Scientist: The target is a GAF domain-containing protein from a Thiotrichaceae bacterium.

Target sequence: MLILQEITFLISNQASLQQVFKKSLEGIVKGVGFERAMLSLISPDRSHYSARLVLGERSSLLQDYFNFPINEEHDIFSKVLMEGSELLIEDISEAGWRQVTREDFLEKCGANSLIIASLRLGSKAIGFIYADNGVSHQPISAEQYRGFIQFVAQARLAIQVGAASRR

Starting nanobody, numbered sequentially along the chain: EVQLVESGGGLVQPGGSLRLSCAASGGTFSTYLWGWFRQAPGKEREFVAAIIERINLTAYADSVKGRFTISADNSKNTAYLQMNSLKPEDTAVYYCAKYSSSSGADWGQGTLVTVSS

Predicted complex (target, then binder):
């Protein structure tokens, strides 16, 4: 709650998107209680996406892992990014999920579950926000899900406000 | 409580076609992933196809690529498998699986597909 109020204040005072994104990740980890969170952004030439901010215990694994060319045919993260959606994976080791996720994700990142939501300006993909419960493999609760969506909604608003102030 | 009912199985000649359906009822309606699996007598269950309808992402086993097409309509809580150019090797019980936001996988009881001359 308090972190959400701080983000609302930052948006009202036209703080940088970087400040708002950083506060959003803090809200997701420290407020909602996810173990890790990450912001990924699409490159200026729109050929790649990579982790730009990470927070939480062992979040360097996310920083190291998320640096990929965009590949809508074989990369679920690229599909979420480009389609403008959100996705919850409750157990990446389940037979169905193994068939559509990156083969090395569990080994390299250590998380069994994750939630991801795209960031857009109009039809233009900008990036995504990601959260998980790390190597503890705690399930993502309904409360965590709702809290994640609230902070993503504030980050999305900041993008729209930032765009409107550029004439 | 979630219930999945597969339908559309039956006997077909090699080269023929069948369309399987999987209808879900009960539980939550927030479906993230549908999967089709099959199990031939004396063999382990194997992956056939999967779809994440929300992002239009599909995956297929190599043995069915180009012959089978998975689709889904999450608003109707239903998945489909169009099976063309069927071969005797496709003979199996076909199971659908549904993955939602509130639980792990839910499985149907299966529908038998027999490809025989």
């Amino acid at each position: 709650m308090l972190i959400l109020q701080e983000i609302t204040f930052l948006i009202s005072n036209q703080a940088s998107l970087q400040q708002v994104f950083k506060k959003s990740l803090e809200g997701i980890v420290k407020g909602v209680g996810f173990e890790r969170a990450m912001l990924s952004l699409i490159s200026p030439d729109r050929s790649h996406y990579s982790a730009r901010l990470v927070l939480g215990e062992r979040s360097s694994l996310l920083q190291d892992y998320f640096n990929f060319p965009i590949n809508e045919e074989h990369d679920i993260f690229s599909k979420v990014l480009m389609e403008g959606s959100e996705l919850l994976i409750e157990d990446i080791s389940e037979a169905g999920w193994r068939q559509v996720t990156r083969e090395d994700f569990l080994e390299k990142c250590g998380a069994n579950s994750l939630i991801i939501a795209s960031l857009r300006l109009g039809s233009k993909a900008i990036g995504f926000i990601y959260a998980d419960n790390g190597v503890s493999h705690q399930p993502i609760s309904a409360e965590q899900y709702r809290g994640f969506i609230q902070f993503v909604a504030q980050a999305r608003l900041a993008i729209q406000v930032g765009a409107a102030s550029r004439r | 409580e979630v219930q999945l009912v597969e339908s559309g199985g039956g006997l077909v000649q090699p080269g023929g076609s069948l369309r399987l359906s999987c209808a879900a009822s009960g539980g939550t309606f927030s479906t993230y992933l549908w999967g089709w699996f099959r199990q031939a007598p004396g063999k382990e269950r194997e992956f056939v196809a999967a779809i994440i309808e929300r992002i239009n992402l599909t995956a297929y086993a190599d043995s069915v690529k180009g012959r089978f097409t998975i689709s889904a309509d999450n608003s109707k809580n239903t998945a489909y498998l169009q099976m063309n150019s069927l071969k005797p090797e496709d003979t199996a019980v076909y199971y659908c699986a549904k993955y939602s936001s509130s639980s792990g996988a839910d499985w149907g009881q299966g529908t038998l597909v027999t490809v025989s001359s």

Colleague: The structures and outcomes here all come from computational predictions assessed at the binding interface, rather than from measurements.

Scientist: Would Y32W, S100R and S101D together hurt how this binder sticks to the target?

Colleague: Yes, they're predicted to hurt badly. The binder's Y32, in CDR1, starts out against target L87, L88 and W97, while its CDR3 serines 100 and 101 just graze target E90. With the swaps, the model finds no reliable binding arrangement. The larger ring may crowd its neighbors, or the aspartate may repel E90, but this round can't separate the causes.

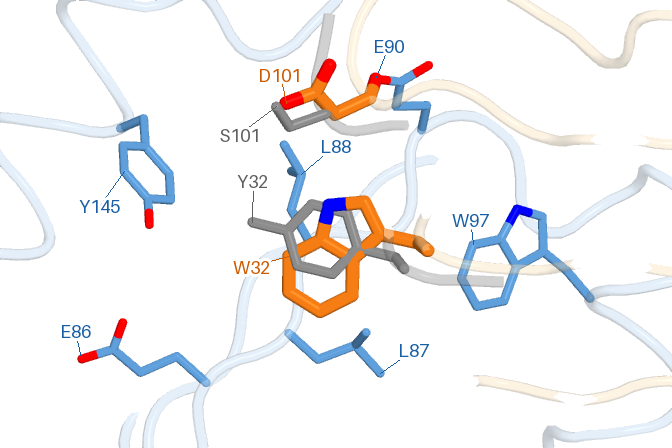
Binder swaps Y32W and S101D near target L87, L88, E90 and W97, with old side chains in gray, new ones in orange and target residues in blue. Throughout, dashed lines are the polar contacts of just the one model drawn; the description keeps to bonds found in a majority of the models.

Scientist: Any binding penalty from F29S?

Colleague: Yes, a large predicted penalty. The binder's F29, in CDR1, has no lasting contact with the target, yet with serine there the complex becomes uncertain. A phenylalanine here often anchors the loop to the nanobody's core, so the effect could be indirect.

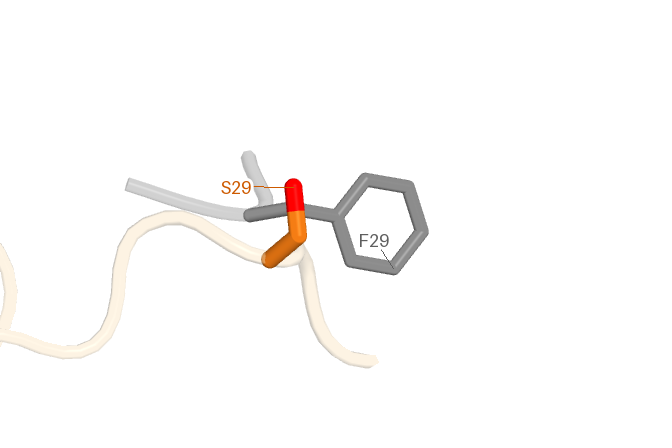
Binder swap F29S, with no target residue close enough to draw.

Scientist: What's the likely effect of W34M?

Colleague: Likely a large loss in binding. The binder's W34, also in CDR1, doesn't steadily touch the target either, but the methionine version can't be placed with confidence. The contacts don't explain it, though a change in the loop's internal support is possible.

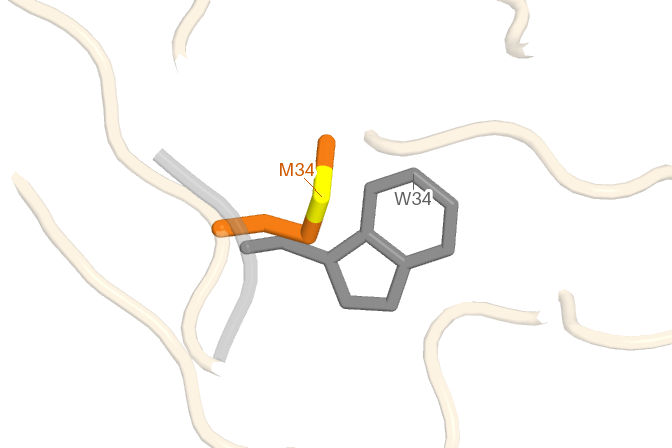
Binder swap W34M, with no target residue near enough to show.

Scientist: Would L57A weaken the binder's hold?

Colleague: Yes, it's predicted to weaken it greatly. The binder's L57, in CDR2, rests against I76 and K79 on a target helix. Alanine leaves no dependable pose, probably because a methyl group can't cover the greasy isoleucine and the lysine's hydrocarbon stem.

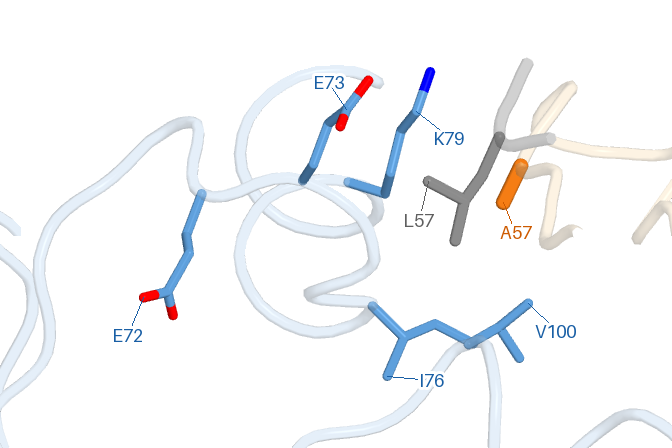
Binder swap L57A beside target I76, K79 and V100.

Scientist: Any penalty from Y99S?

Colleague: Yes, the model predicts a heavy one. The binder's Y99, in CDR3, lies against target E94, G96 and W97 and hydrogen-bonds to the backbone of G96. With serine, no convincing complex forms. It keeps a hydroxyl, but presumably lacks both the reach for that bond and the broad surface of a ring.

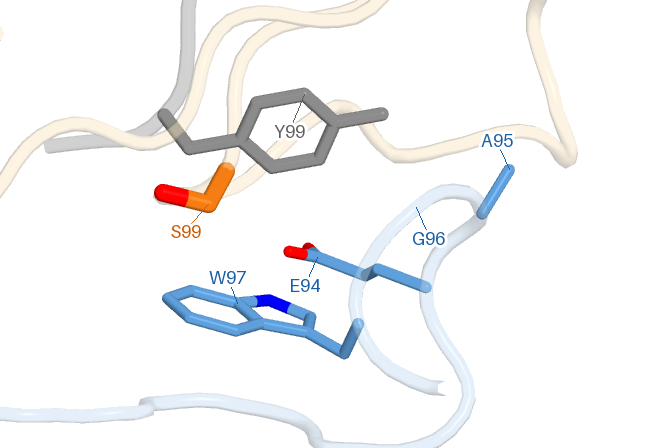
Binder swap Y99S beside target E94, G96 and W97.

Scientist: What should I expect from A50Q, A59V and Y99F together?

Colleague: Likely a large loss in binding, again without a trustworthy pose. The binder's CDR2 alanines only brush the target, A50 at V100 and A59 at Q99 and V100. Larger side chains might crowd there, while phenylalanine removes the hydroxyl from binder position 99. Any of these could contribute.

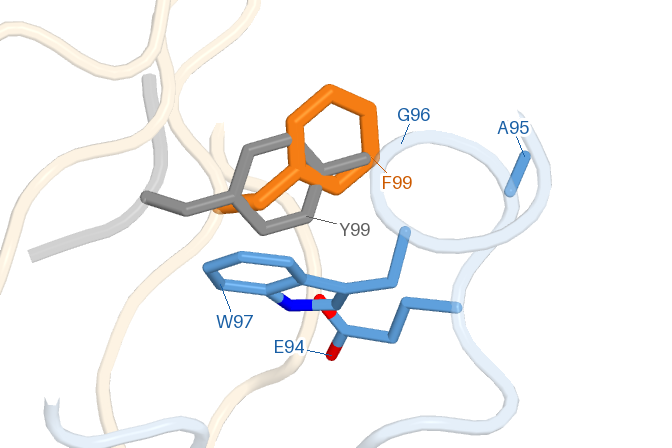
Binder swap Y99F beside target E94, A95, G96 and W97.

Scientist: Would Y99F alone hurt?

Colleague: Yes, it's predicted to hurt severely. The ring remains, yet the model can't settle on a complex. Only the hydroxyl is missing, which suggests that the hydrogen bond to target G96 matters and that aromatic packing alone isn't enough. The starting design is still the incumbent.

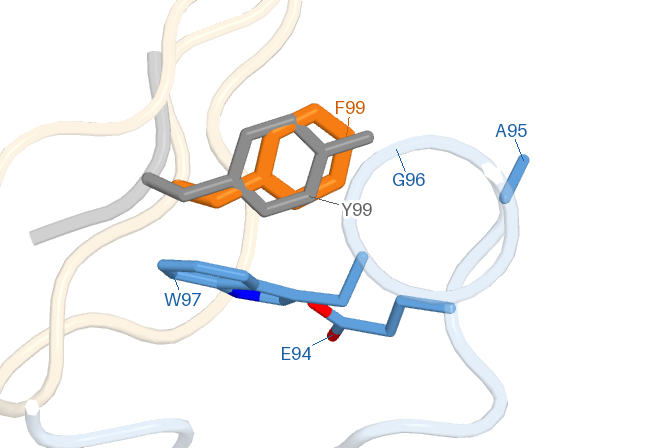
Binder swap Y99F on its own, near target E94, G96 and W97.

Scientist: Any binding penalty from combining F29S, W34M and S100G?

Colleague: None; it's a large predicted bonus, and this becomes the incumbent. Where the binder's S100 only grazed target E90, G100 hydrogen-bonds to it through its backbone. Binder S29 and M34 still have no steady target contact, and Y32 gives up its packing against target L87, L88 and W97.

Scientist: How does that square with F29S and W34M on their own?

Colleague: Their effects appear to depend on context. Glycine may let CDR3 bend toward target E90 while the other swaps reshape CDR1. But S100G isn't tested alone, so the credit belongs to the combination, and the whole set carries forward.

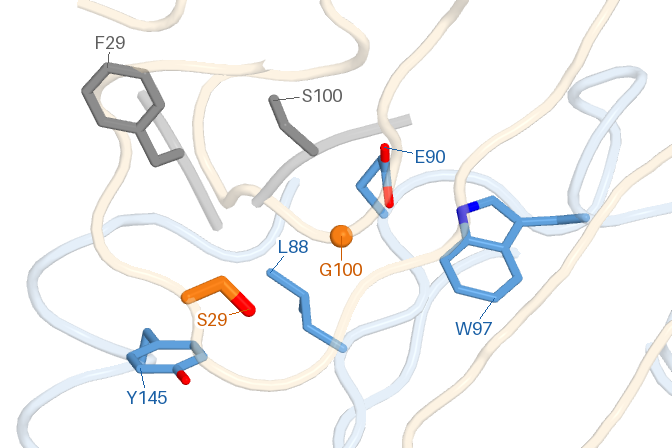
Binder swaps S100G and F29S, with target L88, E90, W97 and Y145.

Scientist: What's the likely effect of L57F?

Colleague: Likely a gain in binding, making this the new incumbent. By now the binder's L57 touches target I76 and V100. Phenylalanine keeps those and extends to H74, D75 and K79, so the broad ring seems to fill this patch better. The rest of CDR2 adjusts: I52 gains packing against target L87 and V100, I55 loses target V80 and E83, and N56 loses its backbone hydrogen bond to target K79.

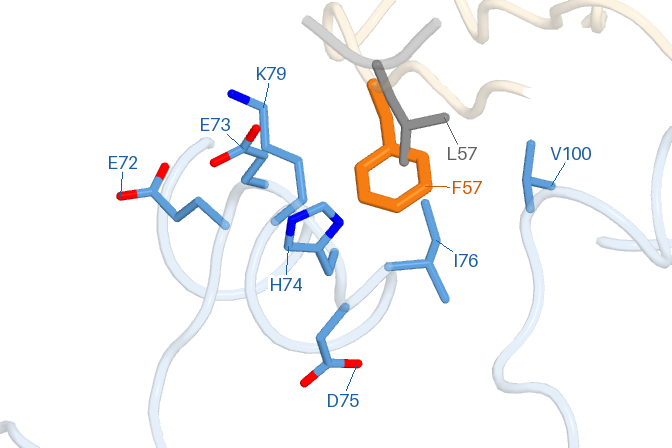
Binder swap L57F among target H74, D75, I76, K79 and V100.

Scientist: Would F57H hurt how it sticks?

Colleague: Yes, it's predicted to hurt a lot. Histidine still meets target I76, K79 and V100 but loses H74 and D75, and the binder's I55 regaining target E83 doesn't compensate. A smaller, more polar ring is probably a poor partner for isoleucine and valine. Taken with alanine and leucine, this suggests the position needs both size and hydrophobicity. F57 stays.

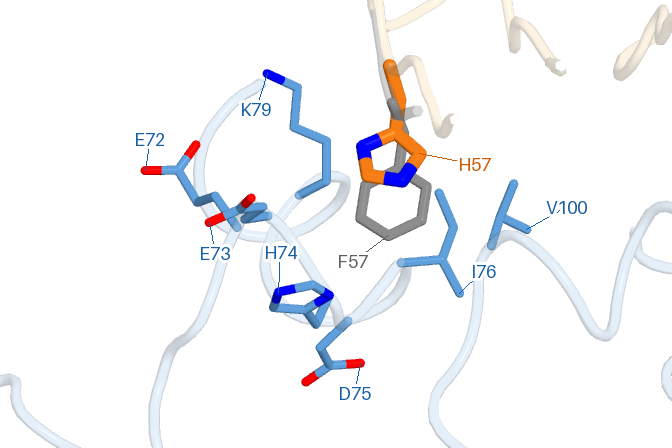
Binder swap F57H among target H74, D75, I76, K79 and V100.

Scientist: Any penalty from S30R?

Colleague: None; it's a predicted bonus, and the swap joins the incumbent. The binder's S30, in CDR1, makes no steady target contact. Arginine reaches across to lie against target L88 and Y145 and forms a salt bridge with E90. Its long stem and positive tip plausibly suit a spot where hydrophobic side chains border an acid. Binder I55 also picks up target E83 again.

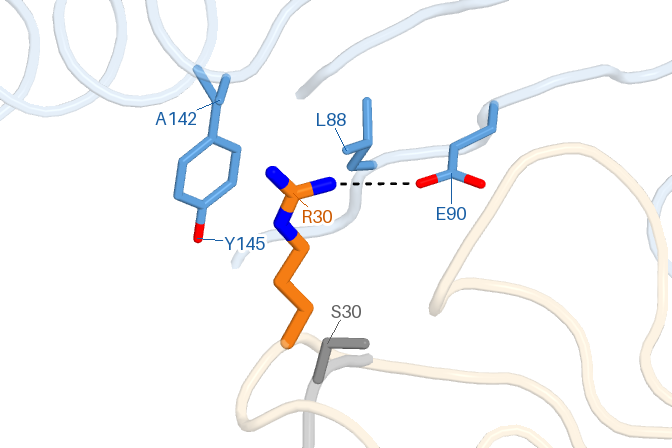
Binder swap S30R near target L88, E90, A142 and Y145.

Scientist: What's the likely effect of N56W, Y99E and A105G together?

Colleague: Likely a large loss in binding, so the incumbent stands. In CDR2, the binder's W56 only skims target K79, just as asparagine did. In CDR3, G105 loses alanine's faint touch on target E94. Binder E99 gives up the tyrosine's contacts with target E94 and G96, instead packing against I89, E90 and W97 and hydrogen-bonding to the backbones of E90 and D91.

Scientist: Why don't those new hydrogen bonds compensate?

Colleague: They come with a negative charge close to target E90, which probably repels it. Contacts shift elsewhere too: the binder's T31 trades target E86 and L87 for L88, and its L33 loses target G96. Losing the tyrosine fits the earlier rounds as an explanation, though this one doesn't isolate it.

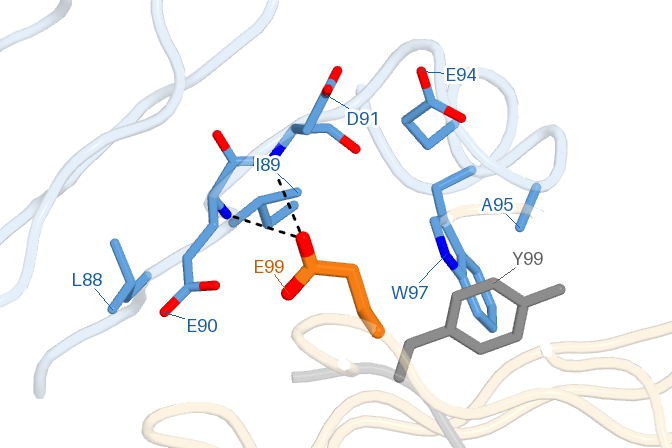
Binder swap Y99E near target I89, E90, D91, E94 and W97.

Scientist: Would A59R hurt?

Colleague: No, likely no real effect on binding, and it isn't kept. The binder's A59 only brushes target Q99 and V100. Arginine hydrogen-bonds to the backbones of target E73 and H74 and rests against H74 and V100. The extra contacts bring no predicted benefit, perhaps because immobilizing a flexible side chain and stripping away its water costs about as much as they return.

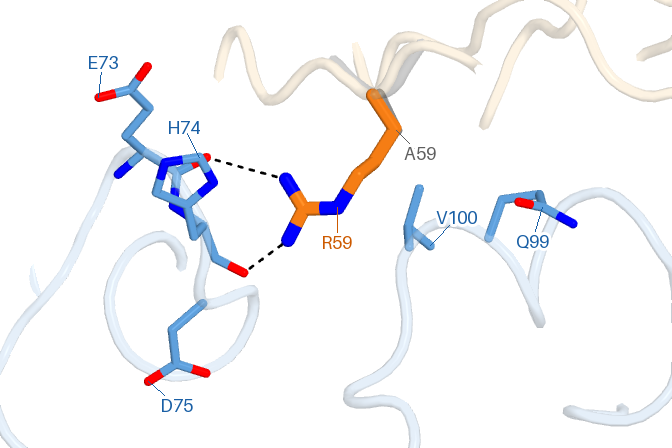
Binder swap A59R near target E73, H74, Q99 and V100.

Scientist: Any binding penalty from F57V, A59S and Y99L together?

Colleague: Yes, a large predicted penalty, with no reliable pose. In the binder, valine replaces the ring spanning target H74, D75, I76, K79 and V100, leucine can't make the tyrosine's hydrogen bond to target G96, and serine replaces a marginal alanine. Earlier single swaps make positions 57 and 99 the likelier causes, but their shares are unknown.

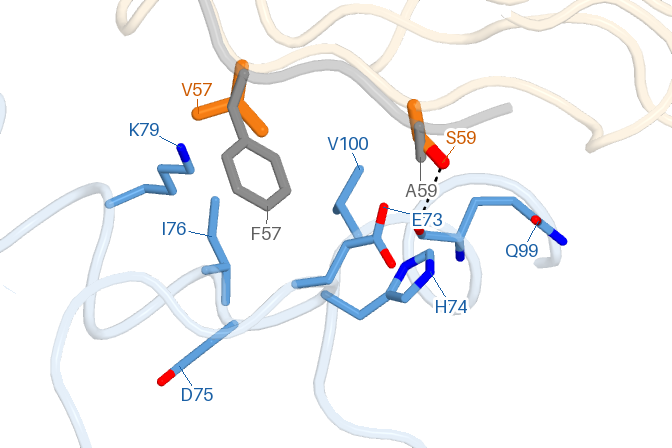
Binder swaps F57V and A59S near target H74, I76, K79, Q99 and V100.

Scientist: What's the likely effect of S101F?

Colleague: Likely a loss in binding, so it's dropped. In the incumbent, the binder's S101 in CDR3 has no steady target contact, and phenylalanine only grazes target E90. The contacts say little about why; the ring may be left exposed or may disturb the loop beside binder G100.

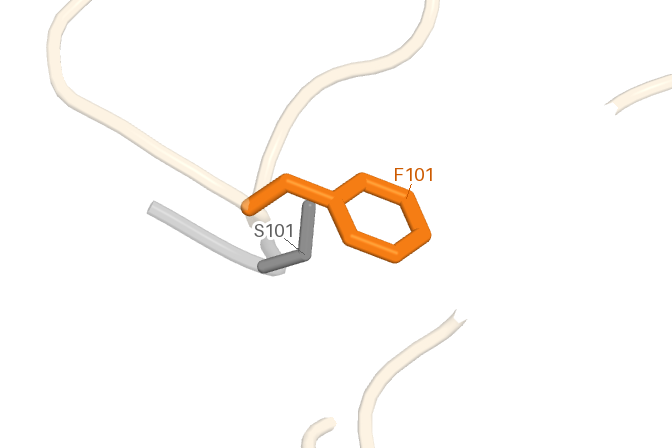
Binder swap S101F, with no target residue close enough to draw.

Scientist: Which design comes out best overall?

Colleague: The one carrying F29S, S30R, W34M, L57F and S100G. It's predicted to bind far better than the starting design, and its modelled interface is confident.

Final sequence: EVQLVESGGGLVQPGGSLRLSCAASGGTSRTYLMGWFRQAPGKEREFVAAIIERINFTAYADSVKGRFTISADNSKNTAYLQMNSLKPEDTAVYYCAKYGSSSGADWGQGTLVTVSS

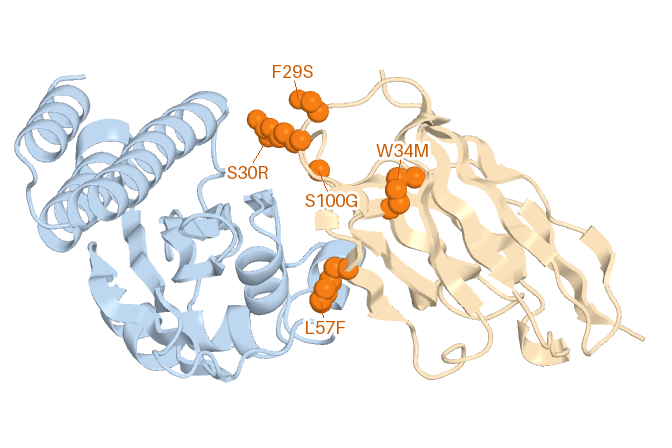
The whole final complex, with the target in pale blue, the binder in pale orange and side chains that differ from the start as orange spheres.

Scientist: So what does this target want from a binder?

Colleague: The predictions favor hydrophobic cover for the target helix bearing G96, W97 and V100, supplied by binder L33 and I52, with framework F37 and F47 against target A95 and Q99. They favor tyrosine at binder position 99, offering both a ring and a hydrogen bond to target G96. Binder position 57 does best with a large nonpolar ring against target I76 and its neighbors, while binder I55 covers target K79 and E83. At binder position 30, a long positive side chain pairs with target E90, and the adjacent T31 hydrogen-bonds to the backbone of target E86. Binder S29, M34 and G100 are favored as a set.

The predictions argue against replacing binder Y99, putting a small or polar residue at 57, or adding a bulky ring at 101. Negative charge near target E90 also looks risky, though it appears only alongside other swaps. Extra contacts don't guarantee a predicted gain, and binder residues that make no steady contact with the target can still matter.